The target was a dienelactone hydrolase domain-containing protein, possibly a single domain of it, with this sequence: MLRETIDIPTSAGTAEAYVTRPDEHDHPGVLLYMDAIGIRPRLRDMADRIAGWGYVVMVPNLFYRDGTIDDLQPRVDLTVAGNREAFFAEAMPRVHALVPELAAADADIYVHRLQHLPGVRDSPIGCVGYCMGGALSLRSAGLHSNAVAAAASFHGGNLVTDAETSPHLIATRSRARLYLGHADNDPSMPRDKIAVLESAFESAGLLFVSKVYPEAAHGFTMADTPVYQEDGAERHFTALEDLFHHGLMQ

The starting binder was a nanobody: QVQLVESGGGSVQAGGSLRLSCAASGTISDLVMMGWFRQAPGKEREGVAALLLEFGLKYYADSVKGRFTVSLDNAKNTVYLQMNSLKPEDTALYYCAAAEDFPEEFFDPEEYDYWGQGTQVTVSA

Predicted complex (target, then binder):
């Protein structure tokens, strides 16, 4: 497993990105959009696991305007009572500040950088995102429909909004195979919003799977939090591996 | 628009428990934060508990930490405040509040867009 942190120049600064790959050979590229906790050991482990299926995985620091990976990662055990709450109180301003226009401009840069990394195959890429990253994954699939052949959202928040930039609307432009793994107990994506998303995707003729993960809380894939659900996290990896195999290994 | 309706207030002796409910209706999918505030006679309105809805994260004022618990029943769109080990100092009118934008200060009433009518809690010595 080959691992590095690279610098991605942008008009607003330098975005660090974690890059992981199984070996020196050419592989399809995958863009992984982080959750609000950010790049830290758990997220690197998840990226490494995906790379182990035969991909070059790039994980950009979405909050590069706010600090480096080292500046922003949690300093305390998020499974200890109170620590996750304190961390999110500090992090949520970063989430709020990353408005759709800024996120879209950044995504253009991230897609381009991934496609031109040494050892990334000249072929369509995959996207996957967690929490806020789920929305970004769906939007990237729509905005970069010629580049993205597979995209997934897990415990995605606010995938259906009233804005023209709503992830569920932007995603209808996609030509990708899509997978959505929704958290069962997620106030930002209740069953009626899931139904709206599914109806829009069906009407647009998208190739997609949308599943609610039983009893899962928002963030259920993250083993470094109290909301971790091991069976749901393993199910998500199985679904993601299948999605990328069929969408990227053709 | 969001409507908030509190219930569950009442009178109890010190050491007792009460559970407050806040039923939310309307455009509730736009909400990011819900909270409980209280106002005792002659005092300013103060934050008690807050819930960051997307993540299920819970925040408490120091005066109630360990005694009060906020929770969400997503199926009923109802936020609860379980109040245990009640003290006479907890006597107040309790308000449910909700915000569409992320508050910079979780217990600042000015950060909240929607308010219930309040439910009275009285704790006798």
């Amino acid at each position: 497993m080959l691992r590095e942190t690279i610098d991605i120049p942008t008009s607003a600064g330098t975005a660090e990105a974690y890059v992981t790959r199984p070996d020196e050979h050419d592989h399809p590229g995958v863009l992984l959009y982080m959750d609000a906790i950010g790049i830290r050991p758990r997220l690197r482990d998840m990226a490494d696991r995906i790379a182990g299926w035969g991909y070059v995985v790039m994980v950009p620091n979405l909050f590069y305007r706010d600090g480096t990976i080292d500046d922003l990662q949690p300093r305390v055990d998020l499974t200890v009572a109170g620590n996750r709450e304190a961390f999110f109180a500090e992090a949520m301003p970063r989430v709020h500040a990353l408005v759709p226009e800024l996120a879209a401009a950044d995504a253009d840069i991230y897609v381009h950088r991934l496609q031109h990394l040494p050892g990334v195959r000249d072929s369509p890429i995959g996207c996957v995102g967690y929490c806020m990253g789920g929305a970004l994954s769906l939007r990237s699939a729509g905005l970069h429909s010629n580049a993205v052949a597979a995209a997934a959202s897990f415990h995605g928040g606010n995938l259906v909004t009233d804005a023209e930039t709503s992830p569920h609307l932007i995603a209808t432009r996609s030509r990708a195979r899509l997978y959505l793994g929704h958290a069962d107990n997620d106030p930002s994506m209740p069953r009626d919003k899931i139904a709206v998303l599914e109806s829009a995707f069906e009407s647009a003729g998208l190739l997609f799977v949308s599943k609610v993960y039983p009893e899962a809380a928002h963030g259920f894939t993250m083993a470094d939090t109290p909301v971790y659900q091991e069976d749901g996290a393993e199910r998500h990896f199985t679904a993601l591996e299948d999605l990328f195999h069929h969408g990227l290994m053709q | 628009q969001v409507q908030l309706v509190e219930s569950g207030g009442g009178s109890v002796q010190a050491g007792g428990s009460l559970r407050l409910s806040c039923a939310a209706s309307g455009t509730i999918s736009d909400l990011v934060m819900m909270g409980w505030f209280r106002q005792a006679p002659g005092k300013e309105r103060e934050g008690v508990a807050a819930l960051l809805l997307e993540f299920g994260l819970k925040y408490y004022a120091d005066s109630v930490k360990g005694r009060f618990t906020v929770s969400l029943d997503n199926a009923k769109n109802t936020v609860y405040l379980q109040m245990n080990s009640l003290k006479p100092e907890d006597t107040a009118l309790y308000y449910c509040a909700a915000a569409e934008d992320f508050p910079e200060e979780f217990f600042d009433p000015e950060e909240y867009d929607y308010w219930g009518q309040g439910t009275q809690v009285t704790v006798s010595a």

The site comprised a helical stretch of the target, including R84, E85, F88, A89, M92 and H96, and neighboring loops bearing C131, P187, S188 and H218. The nanobody met it mainly through CDR2, the second of its three binding loops, with further contacts from F102 and F106 in CDR3 and from L72 and N74 in the framework. Residues are numbered sequentially along each chain, without an antibody numbering scheme. Every structure and binding outcome described here was computed, and none was measured. Each trial was made from, and compared with, the best design so far, called the parent sequence.

The first trial combined V32Y in CDR1 with L53I in CDR2, and predicted affinity increased. The binder's V32 had made no lasting contact, whereas the longer tyrosine reached the target's H96. Isoleucine at position 53 lay against the target's P187, as leucine had, keeping a hydrocarbon side chain on the nonpolar proline ring. The binder's S29 also came to rest on the target's S188 and P190. The added contacts may account for the gain, but the two replacements could not be credited separately. Both entered the parent sequence.

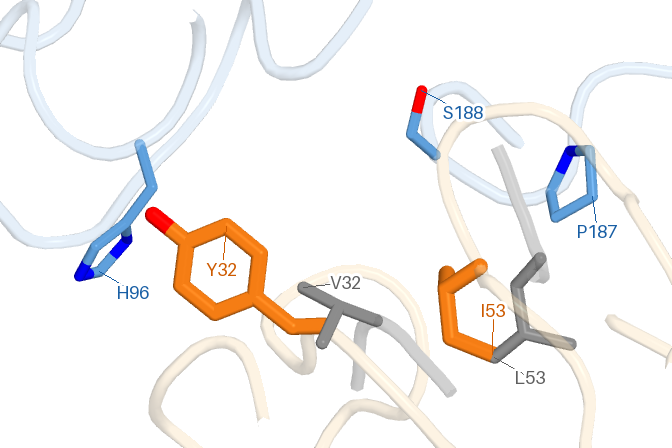
L53I and V32Y are shown with the target's H96, P187 and S188, with old side chains in gray, new ones in orange and target residues in blue. The close-ups each come from a single predicted structure, whose polar contacts are dashed; the description keeps to bonds found in a majority of the models.

In the second trial, S29F in CDR1 was predicted to impair binding. The serine had fitted against the target's S188, P190 and K193 and formed a hydrogen bond with the lysine. Phenylalanine touched P187 and P190 but gave up S188 and K193, and elsewhere the binder's F55 lost contact with the target's A36. An aromatic ring can pair well with proline, but here it apparently did not make up for losing a small hydrogen-bonding group. The serine stayed.

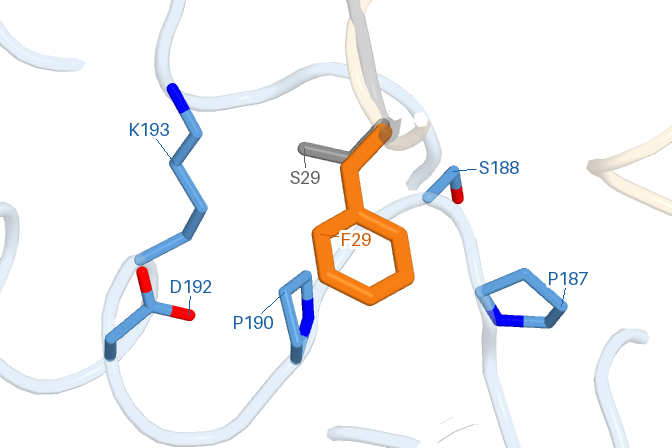
S29F is shown with the target's P187, S188, P190, D192 and K193.

The third trial brought together T27S in CDR1 with L52Y and Y59A in CDR2, and was expected to reduce affinity greatly. In the parent sequence, T27 had only grazed the target's K193, L52 had rested on M92, and Y59 had lain along E85 while hydrogen bonding to its backbone. The variant could not be placed reliably on the target, so its contacts were unknown. Crowding by a larger residue at 52 and loss of the tyrosine at 59 were both plausible causes. None of the three was retained.

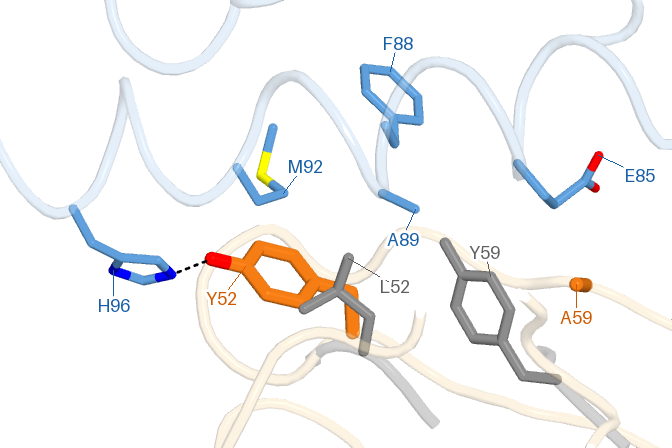
L52Y and Y59A are shown with the target's E85, F88, A89, M92 and H96.

Y59E was tested alone in the fourth trial and was predicted to be very harmful. Again no dependable binding arrangement emerged. Glutamate removed the ring that had lain against the target's E85 and the hydroxyl able to donate a hydrogen bond to its backbone, while bringing a negative charge toward an acidic residue. Any of these might have contributed, but the single replacement showed how sensitive this position was. The parent sequence kept Y59.

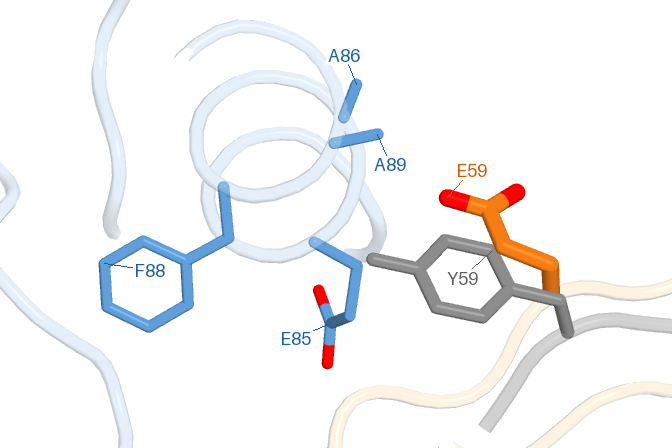
Y59E is shown with the target's E85, A86, F88 and A89.

With F102Y in CDR3, the fifth trial, predicted affinity increased. Both rings lay against the target's M92, P93 and H96, and the added hydroxyl showed no hydrogen bond to the target. Elsewhere, the binder's I53 gained contact with the target's S188, and its Y59 with A89. The complex may have seated itself a little differently, although the contacts at position 102 did not themselves explain the improvement. Y102 was carried forward.

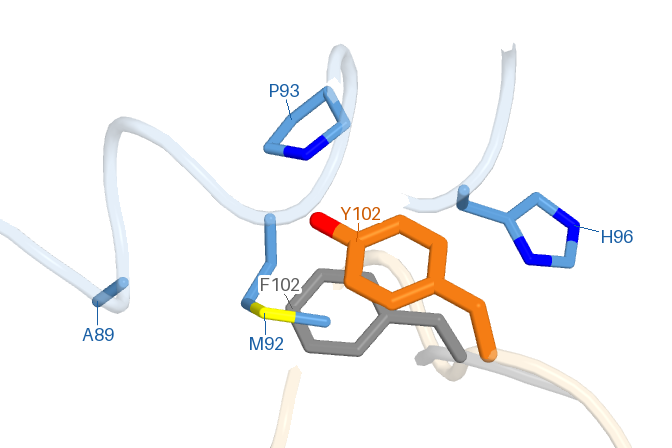
F102Y is shown with the target's A89, M92, P93 and H96.

The sixth trial made three replacements in CDR2, F55Y, G56L and K58A, which together were expected to enhance affinity. Tyrosine at 55 kept the phenylalanine's contacts with the target's F88, M92, C131 and H218, though not with A36. G56 had scarcely reached the target's P187, and leucine supplied a nonpolar side chain that settled against it. Position 58 only brushed the target's E85, whether as lysine or alanine.

The neighboring binder residues also adjusted. E54 exchanged its contact and hydrogen bond with the target's N158 for the same with H218, and took up a contact with S188, which I53 lost. Better coverage of P187 was an attractive explanation for the gain, but no variant isolated it. All three replacements joined the parent sequence.

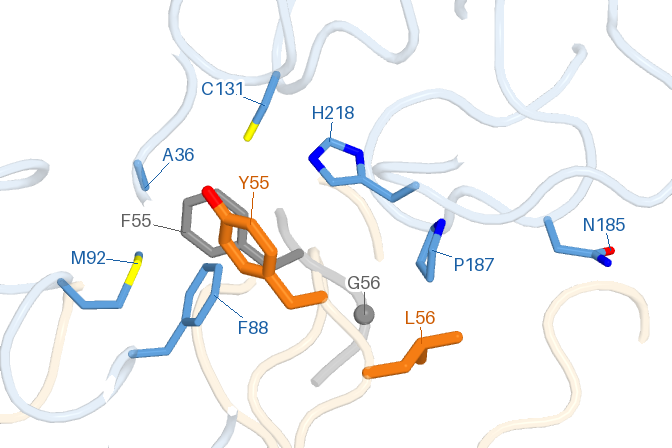
F55Y and G56L are shown with the target's A36, F88, M92, C131, N185, P187 and H218.

Y55L, the seventh trial, was predicted to be harmful. Leucine still touched the target's F88 and H218 but no longer reached M92 or C131, and the binder's L52 also lost its contact with M92. Hydrophobic character alone was evidently insufficient. A broad aromatic ring seemed better able to span this group of aromatic and sulfur-containing side chains, and the tyrosine remained.

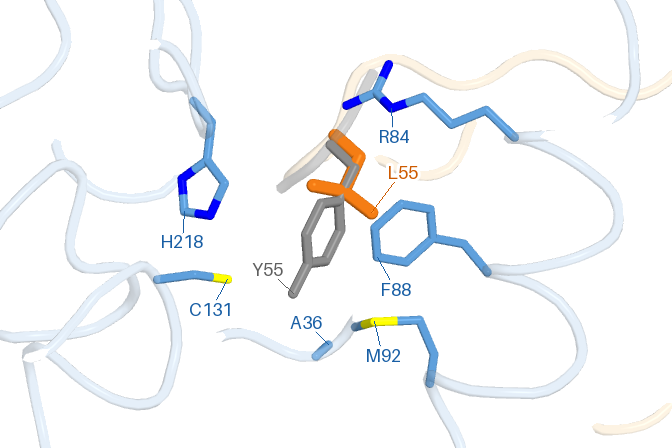
Y55L is shown with the target's A36, R84, F88, M92, C131 and H218.

In the eighth trial, I28L in CDR1 left predicted affinity about the same. Isoleucine had made no persistent contact, and leucine came only to the edge of the target's P187. The adjacent binder residue S29 lost its contact and hydrogen bond with the target's K193 without an evident penalty, which suggested that this bond was not the whole explanation for the S29F result. The replacement was not adopted.

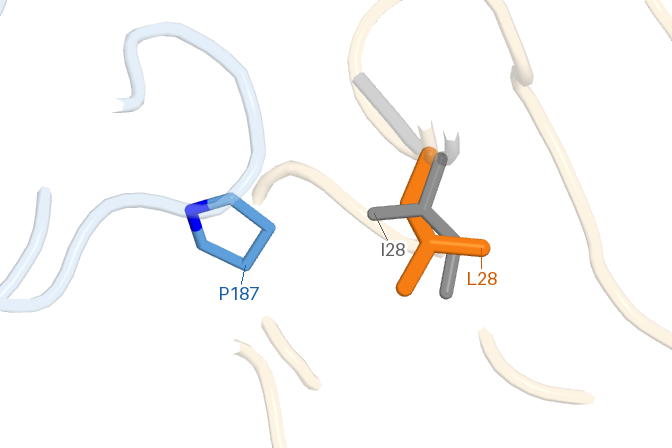
I28L is shown with the target's P187.

The ninth trial paired E54M with A58S in CDR2 and was predicted to be harmless, though of no benefit. Methionine preserved the glutamate's contacts with the target's S188 and H218 and added one with G157, but the hydrogen bond to H218 was gone. Serine at 58 remained as peripheral to the target's E85 as alanine had been. Position 54 thus appeared to accept a flexible, unbranched side chain with or without a charge, perhaps because extra packing offset the lost bond. The parent sequence was unchanged.

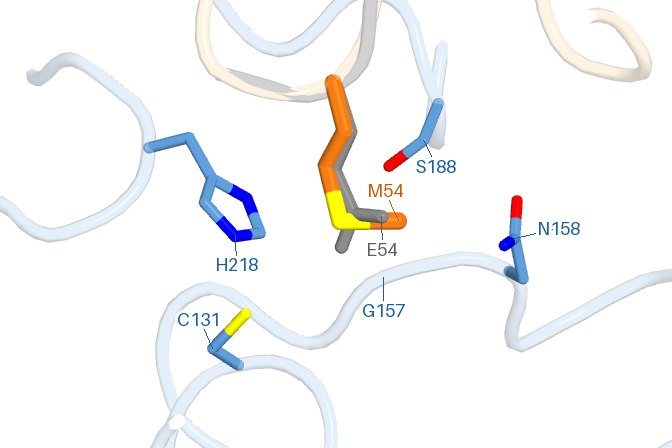
E54M is shown with the target's C131, G157, N158, S188 and H218.

For the tenth trial, S29D was combined with Y59E, and predicted affinity decreased sharply. No credible complex was obtained. Aspartate at 29 might in principle have paired with the target's K193, the serine's hydrogen-bonding partner, but it did not rescue the design. Since Y59E alone had caused a comparable loss, little could be learned about the aspartate. Both replacements were discarded.

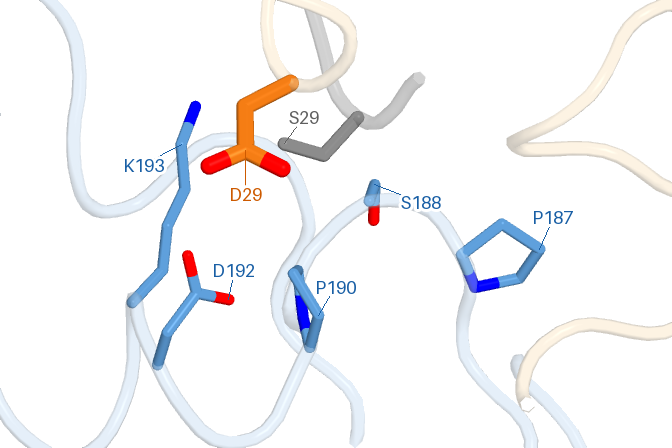
S29D is shown with the target's P187, S188, P190, D192 and K193, with the variant laid onto the parent's pose.

The eleventh trial, L52I in CDR2 with A99L and E111K in CDR3, was predicted to impair binding. Isoleucine, which branches closer to the backbone than leucine, made only marginal contact with the target's M92. The binder's Y32 now touched that methionine, and its E54 hydrogen bonded to the target's N158 in place of H218. Positions 99 and 111 had no stable target contact before or after. A poorer fit at 52 was the most direct explanation, although an indirect effect on the shape of CDR3 could not be excluded. The set was not kept.

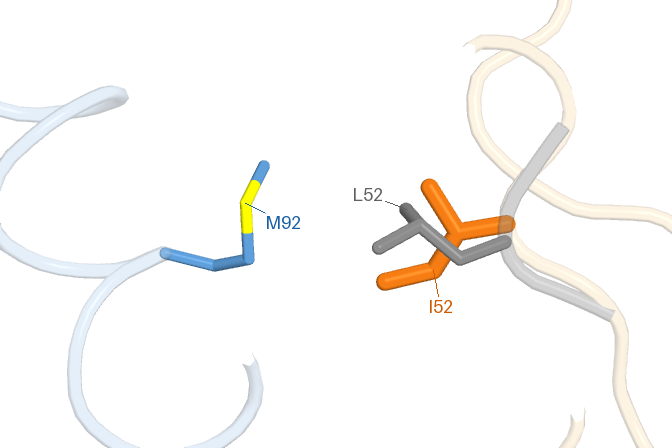
L52I is shown with the target's M92.

Y55N, L57V and A58L, all in CDR2, made up the twelfth trial and were expected to reduce affinity severely. The modelled complex was too uncertain for its contacts to be read. Small, polar asparagine replaced the ring that had spanned the target's F88, M92, C131 and H218, while valine shortened the side chain that had lain against R84, E85 and F88. Leucine added bulk at the peripheral position 58. Weakening two neighbors that both met F88 probably mattered, but their shares could not be separated, and the parent sequence stood.

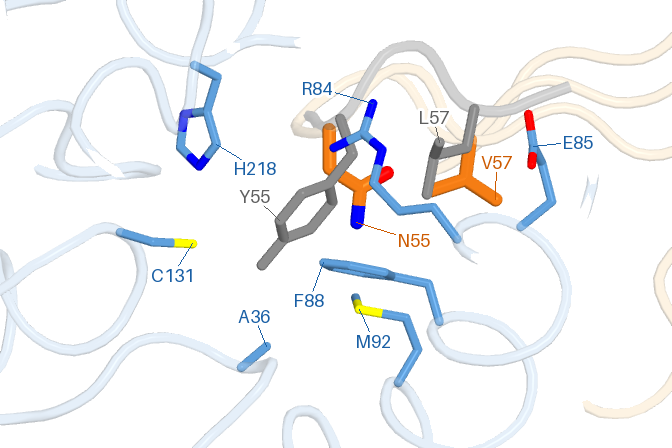
Y55N and L57V are shown with the target's A36, R84, E85, F88, M92, C131 and H218, with the variant laid onto the parent's pose.

E105D in CDR3, the thirteenth trial, made no appreciable difference to predicted affinity. Neither side chain engaged the target consistently, and shortening the residue while keeping its charge presumably left the interface undisturbed. The glutamate was retained.

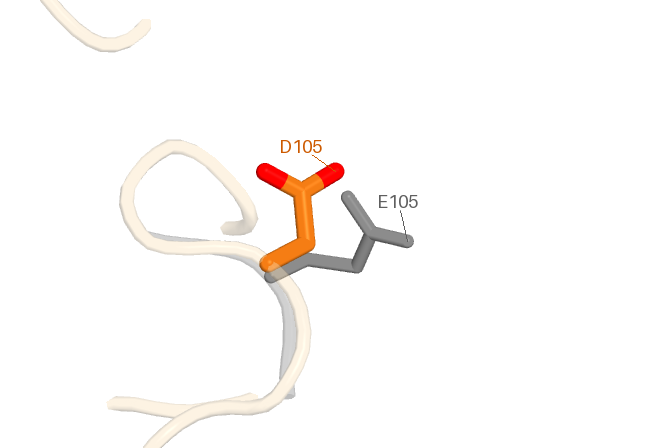
E105D is shown, with no target residue close enough to be drawn.

The fourteenth trial joined D30W in CDR1 to E54H and Y59I in CDR2, a combination predicted to be very harmful. No trustworthy placement was found. In the parent sequence, D30 had formed a salt bridge with the target's K193, which tryptophan could not supply. Histidine put a ring where the flexible E54 had met the target's S188 and H218, and isoleucine lacked the hydroxyl with which Y59 could bond to the backbone of E85. The earlier results made position 59 a strong suspect without clearing the other two. None was carried forward.

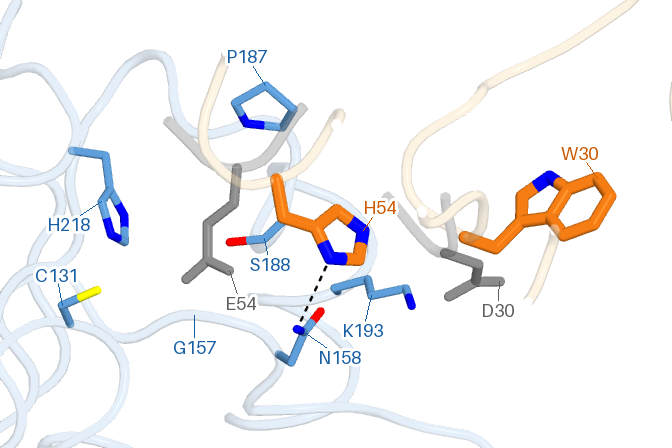
E54H and D30W are shown with the target's C131, G157, N158, P187, S188, K193 and H218.

Predicted affinity decreased steeply in the fifteenth trial, which combined I53V and Y59V in CDR2. This variant also lacked a well-defined position on the target. The first replacement trimmed one carbon from a side chain resting on the target's P187, while the second removed both the ring and the hydroxyl from beside E85. Like isoleucine, valine at 59 introduced no charge, which suggested that repulsion was not the only way to lose this contact. The pair was set aside.

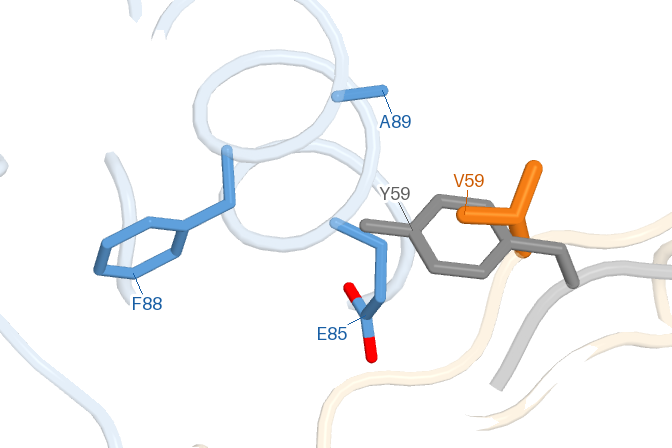
Y59V is shown with the target's E85, F88 and A89.

In the sixteenth trial, I53V and Y55V together were predicted to impair binding. Valine at 53 still met the target's P187, but valine at 55 reached only F88, giving up M92, C131 and H218. The binder's S29 lost contact with the target's K193, and its E54 lost S188 and the hydrogen bond to H218, although Y32 regained a contact with H96. The result agreed with Y55L in pointing to a need for a large ring at 55. Because this variant carried I53V and still formed a defined complex, it also implicated Y59V in the preceding loss. Neither replacement was adopted.

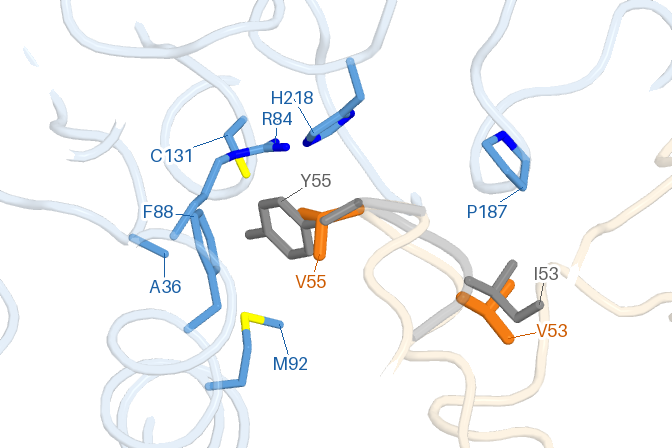
Y55V and I53V are shown with the target's A36, R84, F88, M92, C131, P187 and H218.

The best design overall came from the sixth trial and carried V32Y, L53I, F55Y, G56L, K58A and F102Y. Its predicted affinity was far greater than that of the starting nanobody, although its interface was modelled with only moderate confidence. Its sequence was: QVQLVESGGGSVQAGGSLRLSCAASGTISDLYMMGWFRQAPGKEREGVAALLIEYLLAYYADSVKGRFTVSLDNAKNTVYLQMNSLKPEDTALYYCAAAEDYPEEFFDPEEYDYWGQGTQVTVSA

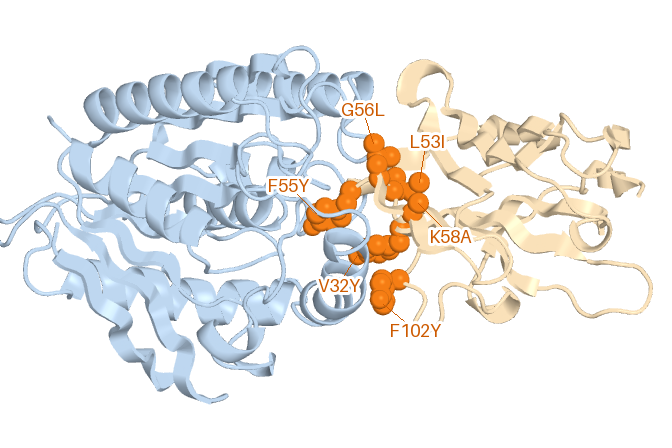
The whole final complex is shown with the target in pale blue, the binder in pale orange and the side chains that differ from the start as orange spheres.

The predictions favored a binder anchored by two aromatic residues in CDR2. Tyrosine at 59 lay along the target's E85 and hydrogen bonded to its backbone, and every variant lacking it lost a defined binding arrangement. Position 55 called for a ring, tyrosine or phenylalanine, broad enough to span the target's F88, M92, C131 and H218. Around these anchors, the favored design placed L52 on the target's M92, L57 along R84, E85 and F88, and I53 and L56 on P187, beside the framework's L72 and N74. In CDR3, tyrosine was preferred to phenylalanine at 102, against the target's M92, P93 and H96, while F106 covered A89.

At the polar edge, the predictions favored a small serine at 29, with D30 beside it forming a salt bridge to the target's K193. Glutamate or methionine served at 54, and modest changes at 28, 58 and 105 were tolerated. Y32 arrived with a predicted gain but had no steady contact in the final model, so its role remained uncertain. The changes to avoid, on this computed evidence, were loss of Y59, a smaller nonaromatic residue at 55, a bulky ring at 29 and, less certainly, replacement of the leucines at 52 and 57.